Mutations in a minibinder against a nucleotidyltransferase domain-containing protein

The target, a nucleotidyltransferase domain-containing protein from the TACK group of archaea, has the sequence MAAGCSLKDSAIEVAEELAQFVSSKLRDVVAVLHGSYARGDFNGWSDVDVLAVVKGPLPQDPLRRLDLVEGCLARAPRVEPIMITLEEFKTLLKKNDPLTLSALGEGVPLVGGLEALLREADI

The starting design, a 66-residue minibinder, has the sequence MLTREEVYSIVEIILSLMDKIKKTKDKEEKEAYKAEIKELIDYISQDYKYKSLKRQLEFKVFIAED

The site on the target comprises a helical stretch that includes P62, L63, R64, L66 and D67, a strand from E80 to I84, and a patch formed by E88, T91, L92, K95, D97 and L99. Target loops add D47, Q60, D61 and P77. The binder meets this surface with helix 1, helix 3 and adjoining loops. Every structure and binding effect described here is computed, and none is measured. Each candidate carries mutations in the binder and is compared with the incumbent, the best design up to that point, which is initially the starting design.

The V11A and L57E changes together are predicted to hurt binding severely. No reliable bound structure emerges. In the incumbent, V11 of helix 1 only grazes target D61, while L57 of helix 3 rests against target P62. A carboxylate is plausibly a poor partner for that nonpolar ring, especially near an aspartate, but the two mutations cannot be separated.

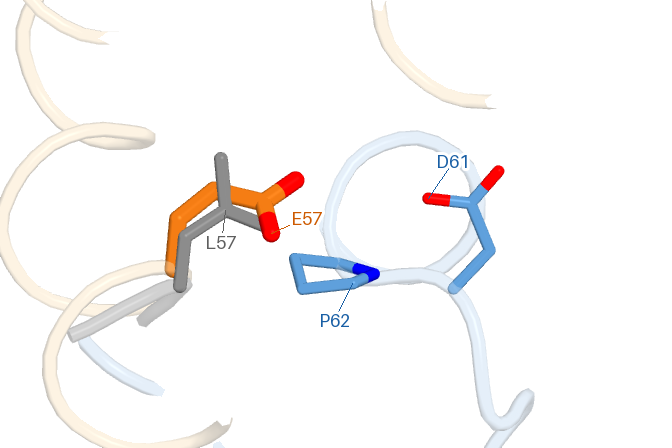
L57E near target D61 and P62, with the old side chain gray, the new one orange and target residues blue. Only one of the repeated predictions is pictured each time, with dashes for its possible hydrogen bonds; some don't hold up in repeat predictions, and the text doesn't count them.

With R4K and F59M, the binder may well bind the target much as before, and the incumbent stays. In helix 1, K4 keeps the salt bridge to target D67 and adds one to E70, but leaves L63. In helix 3, M59 retains target I82 and L92 while giving up I84, D97 and L99. Binder Y8 gains hydrogen bonds to target R64 and D67, and salt bridges from binder K49 and D66 disappear. Gains and losses may cancel.

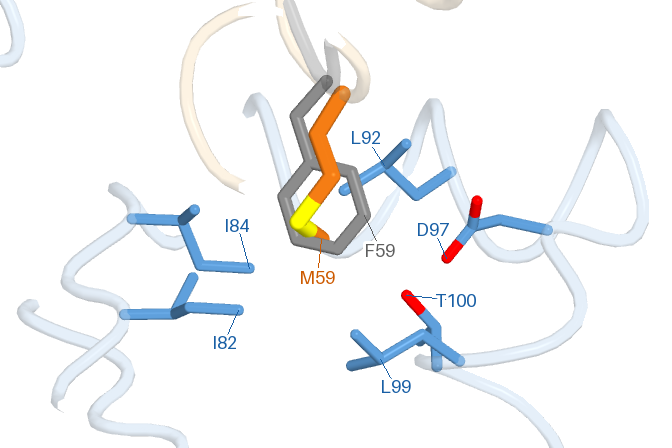
F59M among target I82, I84, L92, D97 and L99.

In the L53Y and F62W variant, predicted recognition of the target is far poorer. Both positions lie in helix 3. Y53 still meets target L63 and L66 but loses P62, suggesting that the larger ring fits less well than leucine. W62 keeps the phenylalanine's contacts with target L92, K95 and D97. Elsewhere, binder K49 and K51 lose salt bridges to target E70 and E80, which may also contribute.

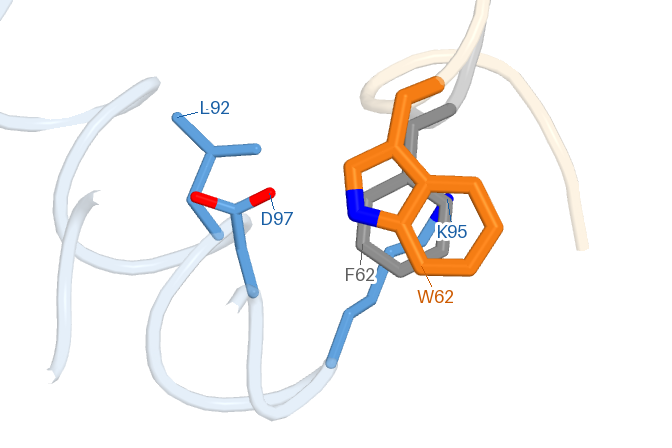
F62W beside target L92, K95 and D97.

Of the incumbent and the R55Y and I63V variant, the better predicted binder is the incumbent. Y55, in helix 3, trades a salt bridge with target D49 for packing on L99 and a hydrogen bond to D97. Further along the helix, isoleucine 63 spans target E88, T91 and L92, whereas the shorter valine reaches only T91. This thinner packing is a possible cause.

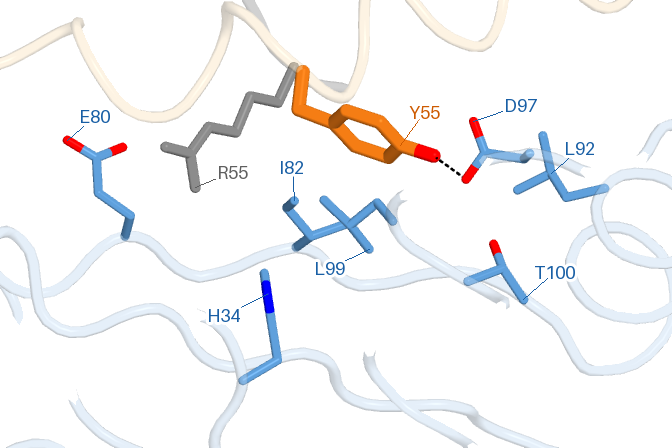
R55Y near target E80, I82, D97 and L99.

One would expect the F62W and E65Y variant to bind more weakly than the incumbent. Loop residue 65, previously at the fringe of target K95, now makes a backbone hydrogen bond to it, but W62 loses target D97. The salt bridges from binder K49 and K51 to target E70 and E80 again vanish. Both tryptophan candidates share this loss, hinting that the bulkier ring shifts the binder.

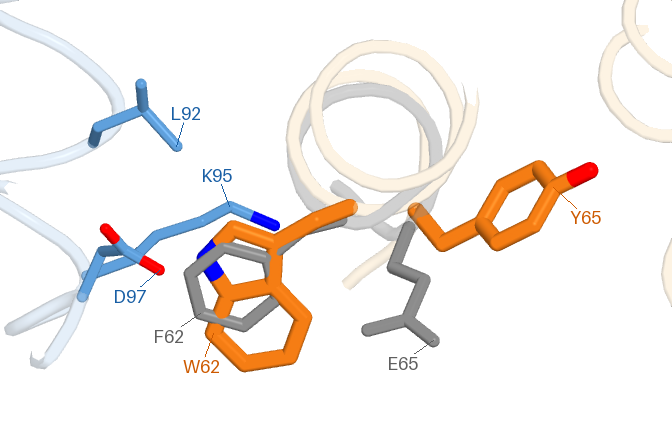
F62W and E65Y beside target L92, K95 and D97.

For V11I with K60P, the prediction is a large impairment, with no credible pose. Position 11 is marginal to the interface, but binder K60 hydrogen-bonds to target Q60, packs on P62 and pairs with E88. Proline cannot make those polar contacts and, lacking an amide hydrogen, probably distorts helix 3.

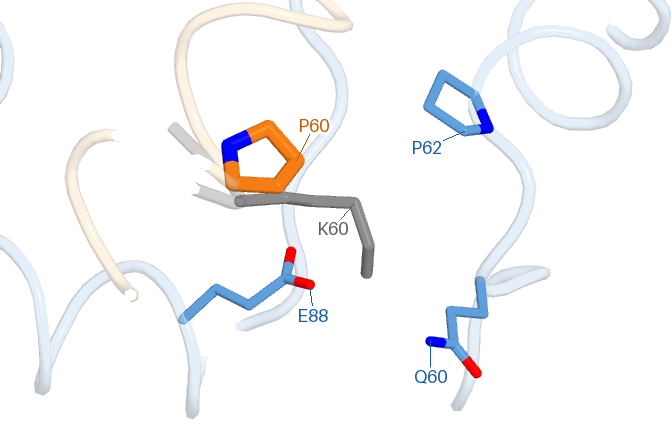
K60P near target Q60, P62 and E88.

The L15K and K51R changes are predicted to help binding, and this candidate becomes the incumbent. L15, in helix 1, has no lasting target contact, whereas K15 forms a salt bridge with target D61. R51, in helix 3, keeps the bridges to target D47 and E80, and its guanidinium can donate additional hydrogen bonds, consistent with a new one to the P77 backbone. Binder Y48 also bonds to that backbone, and Y50 gains target L66. Either mutation, or both, may account for the gain.

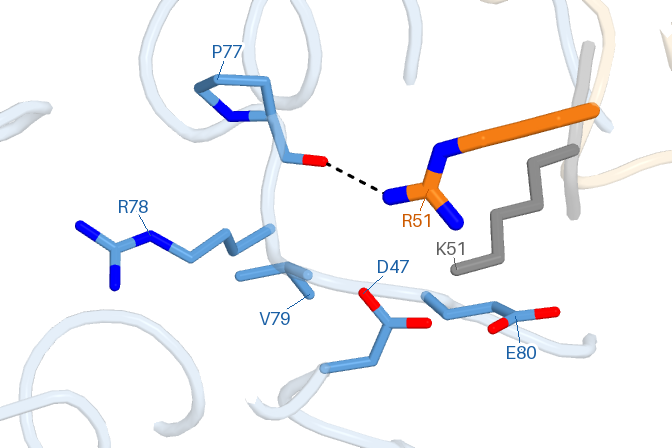
K51R near target D47, P77 and E80.

With Q56N and K60R, both in helix 3, the binder is expected to bind less avidly. Q56 packs on target P62 and hydrogen-bonds to the M83 backbone; the shorter asparagine turns to the P81 backbone and I82 instead. R60 keeps the salt bridge to target E88 but not the hydrogen bonds to Q60, and binder Y50 slips off target L66. These conservative substitutions preserve chemistry but apparently not fit.

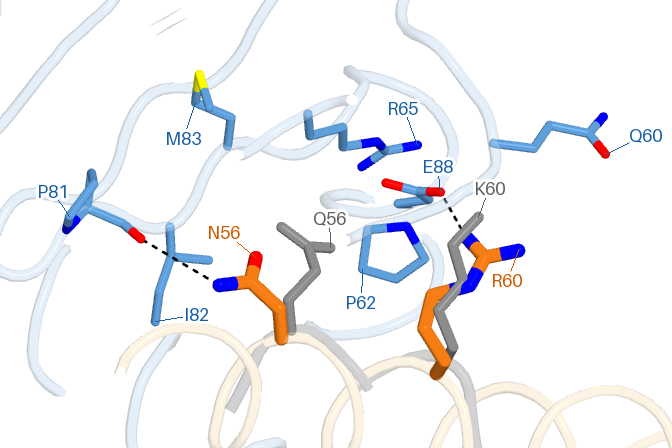
K60R and Q56N near target Q60, P62, P81, I82, M83 and E88.

In the R4Y and R55K variant, modelled recognition is better, and both mutations are carried forward. R4 pairs with target D67, but in doing so brings a positive charge to a patch that also holds R64. The neutral Y4 packs on target L63 and D67 and hydrogen-bonds to both R64 and D67, which seems a good match for a surface of mixed charge. K55 packs on target I82 and L99, as the incumbent's arginine does. The gain comes even though binder R51 loses its bridge to target E80.

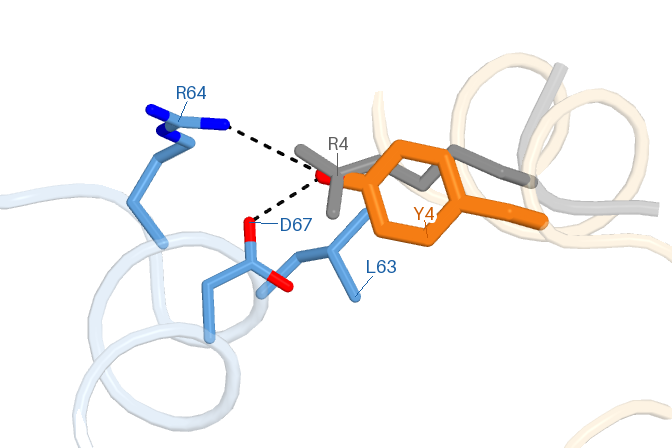
R4Y against target L63, R64 and D67.

Between the K15Q and Y50Q variant and the incumbent, the prediction strongly favors the incumbent. The variant cannot be placed on the target with confidence. Q15 lacks the charge that pairs with target D61, and Q50 removes a loop aromatic that covers target L63 and L66. Polar amides are unlikely to replace either interaction.

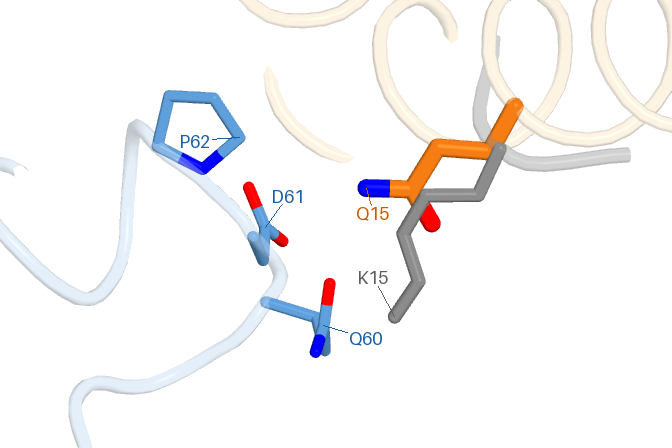
K15Q near target Q60, D61 and P62.

One would expect the R51A and K60H variant to bind less tightly than the incumbent. Alanine gives up the salt bridge to target D47 and the hydrogen bond to the P77 backbone, and merely brushes E80. H60 keeps only the packing on target P62. Binder Y48 and Y50 also withdraw from target P77 and L66, suggesting that R51 helps seat the neighboring loop. A new bridge from binder K55 to target D49 does not appear to compensate.

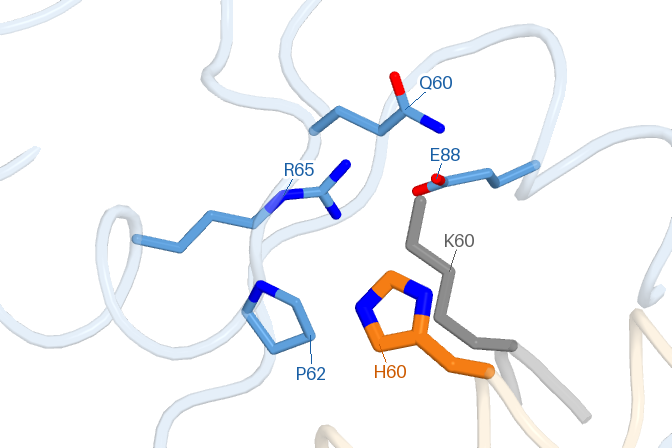
K60H near target Q60, P62, R65 and E88.

R51F with F62L is a probable impairment, and a large one, leaving no dependable model of the complex. F51 offers a nonpolar ring where arginine pairs with target D47 and bonds to the P77 backbone. L62 has less surface than phenylalanine to lay against target L92, K95 and D97. Opposite ends of the helix 3 contact may be weakened at once.

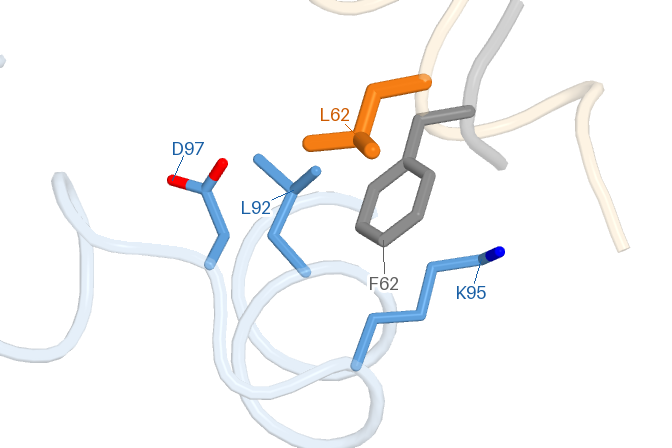
F62L beside target L92, K95 and D97.

The Y50Q and R51M changes are predicted to hurt binding greatly, and the pose is uncertain. Methionine has much of arginine's length but no charge for target D47, while glutamine again removes the ring from target L63 and L66. Both Y50Q candidates fare this way, although each also loses a basic residue, so the tyrosine's own contribution is unresolved.

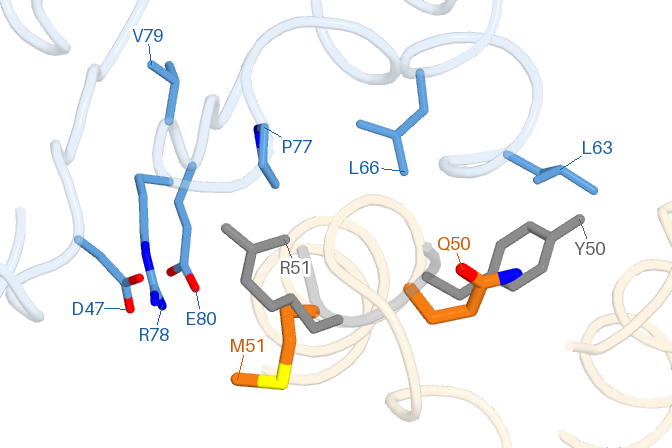
R51M and Y50Q near target D47, L63, L66, P77 and E80.

With Y4L and I63G, the binder may well bind far less avidly, and no convincing complex is obtained. Leucine cannot reproduce the tyrosine's hydrogen bonds to target R64 and D67. Glycine removes the side chain that covers target E88, T91 and L92, and may also fray the end of helix 3.

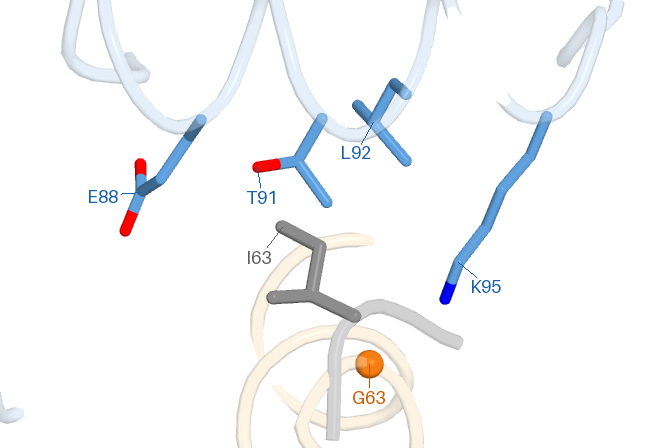
I63G near target E88, T91, L92 and K95.

In the Y50F and L53V variant, predicted recognition is poorer. F50 retains the packing on target L63 and L66. V53 also touches both but falls short of P62, and binder Y48 and Q56 lose target P77 and I82. Both replacements of L53, one larger and one smaller, thus lose P62 and occur in candidates predicted to be weaker. Leucine probably has the shape this position needs, though neither replacement is tested alone.

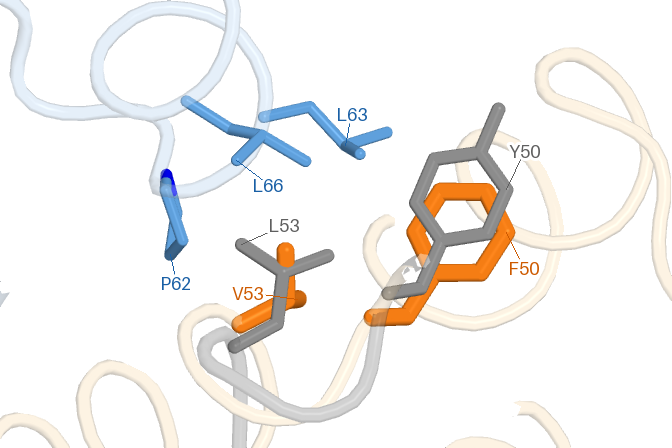
L53V and Y50F against target P62, L63 and L66.

Of the K55N and F59H variant and the incumbent, the incumbent is predicted to bind better by a wide margin. N55 hydrogen-bonds to target E80 but leaves L99, and H59 hydrogen-bonds to target D97 but leaves I82 and I84. New polar contacts seem a poor exchange for nonpolar cover here. The earlier candidate with methionine at 59 also loses contacts yet holds level, so polarity may matter more than the ring itself.

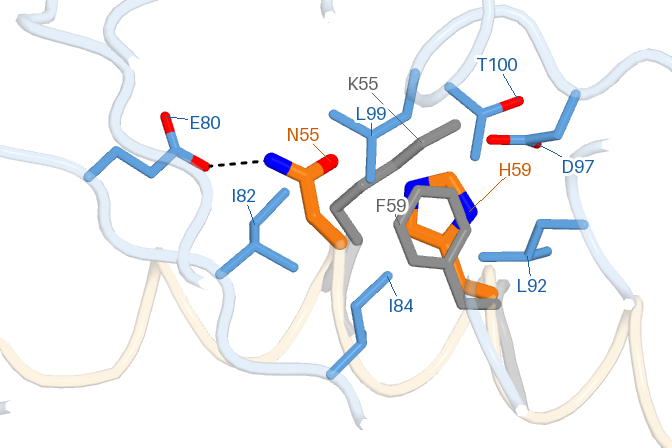
F59H and K55N among target E80, I82, I84, L92, D97 and L99.

One would expect the K60S and I63R variant to bind much more weakly than the incumbent. Its position on the target is not reliably defined. Serine is probably too short to pack on target P62 as lysine does. Arginine could in principle pair with target E88, but it puts a charge where isoleucine packs on T91 and L92, close to K95.

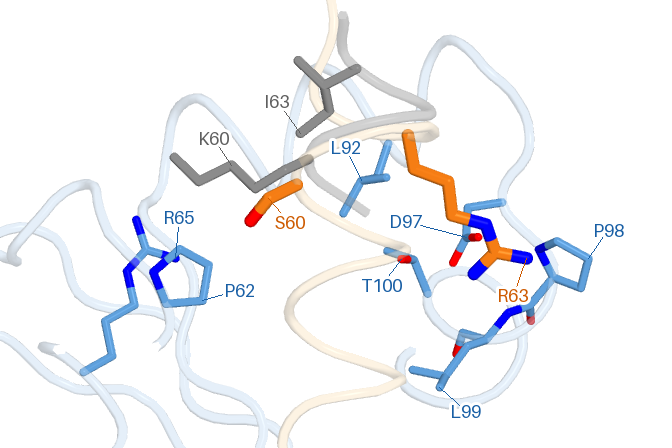
I63R and K60S, with the variant laid onto the earlier design's pose, near target P62, R65, L92, D97 and L99.

Y8D with K60Y is a probable improvement, and the candidate replaces the incumbent. D8, in helix 1, keeps contact with target L63 and adds a salt bridge to R64, despite lying near the like-charged D61. Y60 packs on target P62 and gives up the lysine's links to Q60 and E88, but also removes a positive charge from beside R65. Binder F59 loses target I84. The polar contacts of K60 are therefore dispensable in this setting. Because H60 makes the same P62 contact in a candidate predicted to be weaker, the accompanying mutation may matter as much as position 60 itself.

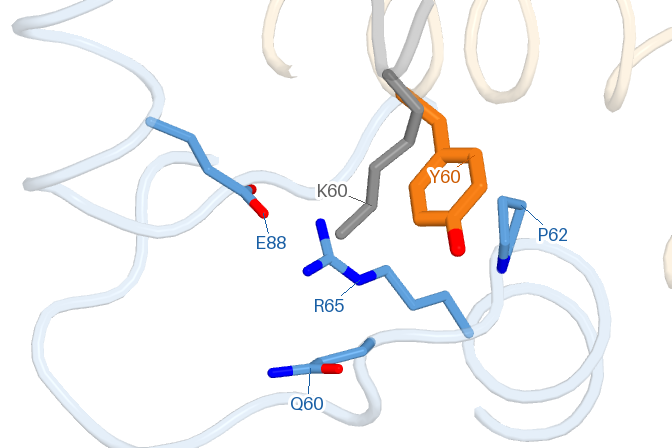
K60Y near target Q60, P62, R65 and E88.

This design is the best overall. It carries R4Y, Y8D, L15K, K51R, R55K and K60Y, has a confidently modelled interface, and is predicted to bind far better than the starting design. Its sequence is MLTYEEVDSIVEIIKSLMDKIKKTKDKEEKEAYKAEIKELIDYISQDYKYRSLKKQLEFYVFIAED

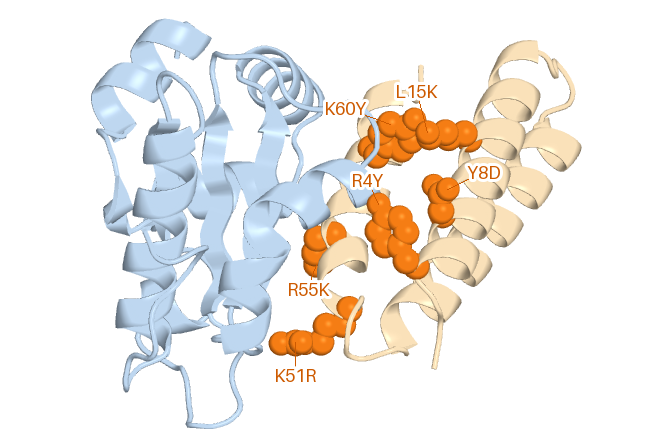
The final complex, with the target pale blue, the binder pale orange and side chains that differ from the start as orange spheres.

The predictions favor nonpolar cover over two parts of this target, although paired mutations leave each assignment an inference. Binder Y50, L53, L57 and Y60 cover target P62, L63 and L66, with leucine the apparent fit at 53. Binder F59, F62 and I63, helped by the long side chain of K55, cover the surface from target I82 to L99. Around these patches, the favored designs match local chemistry: tyrosine at binder position 4 for target R64 and D67, aspartate at 8 for R64, lysine at 15 for D61, arginine at 51 for D47, E80 and the P77 backbone, and glutamine at 56 for the M83 backbone. The predictions disfavor candidates that place polar or charged groups at 50, 57, 59 or 63, shorten 63, resize 53 or 62, remove the positive charge at 15 or 51, or introduce proline or glycine into helix 3.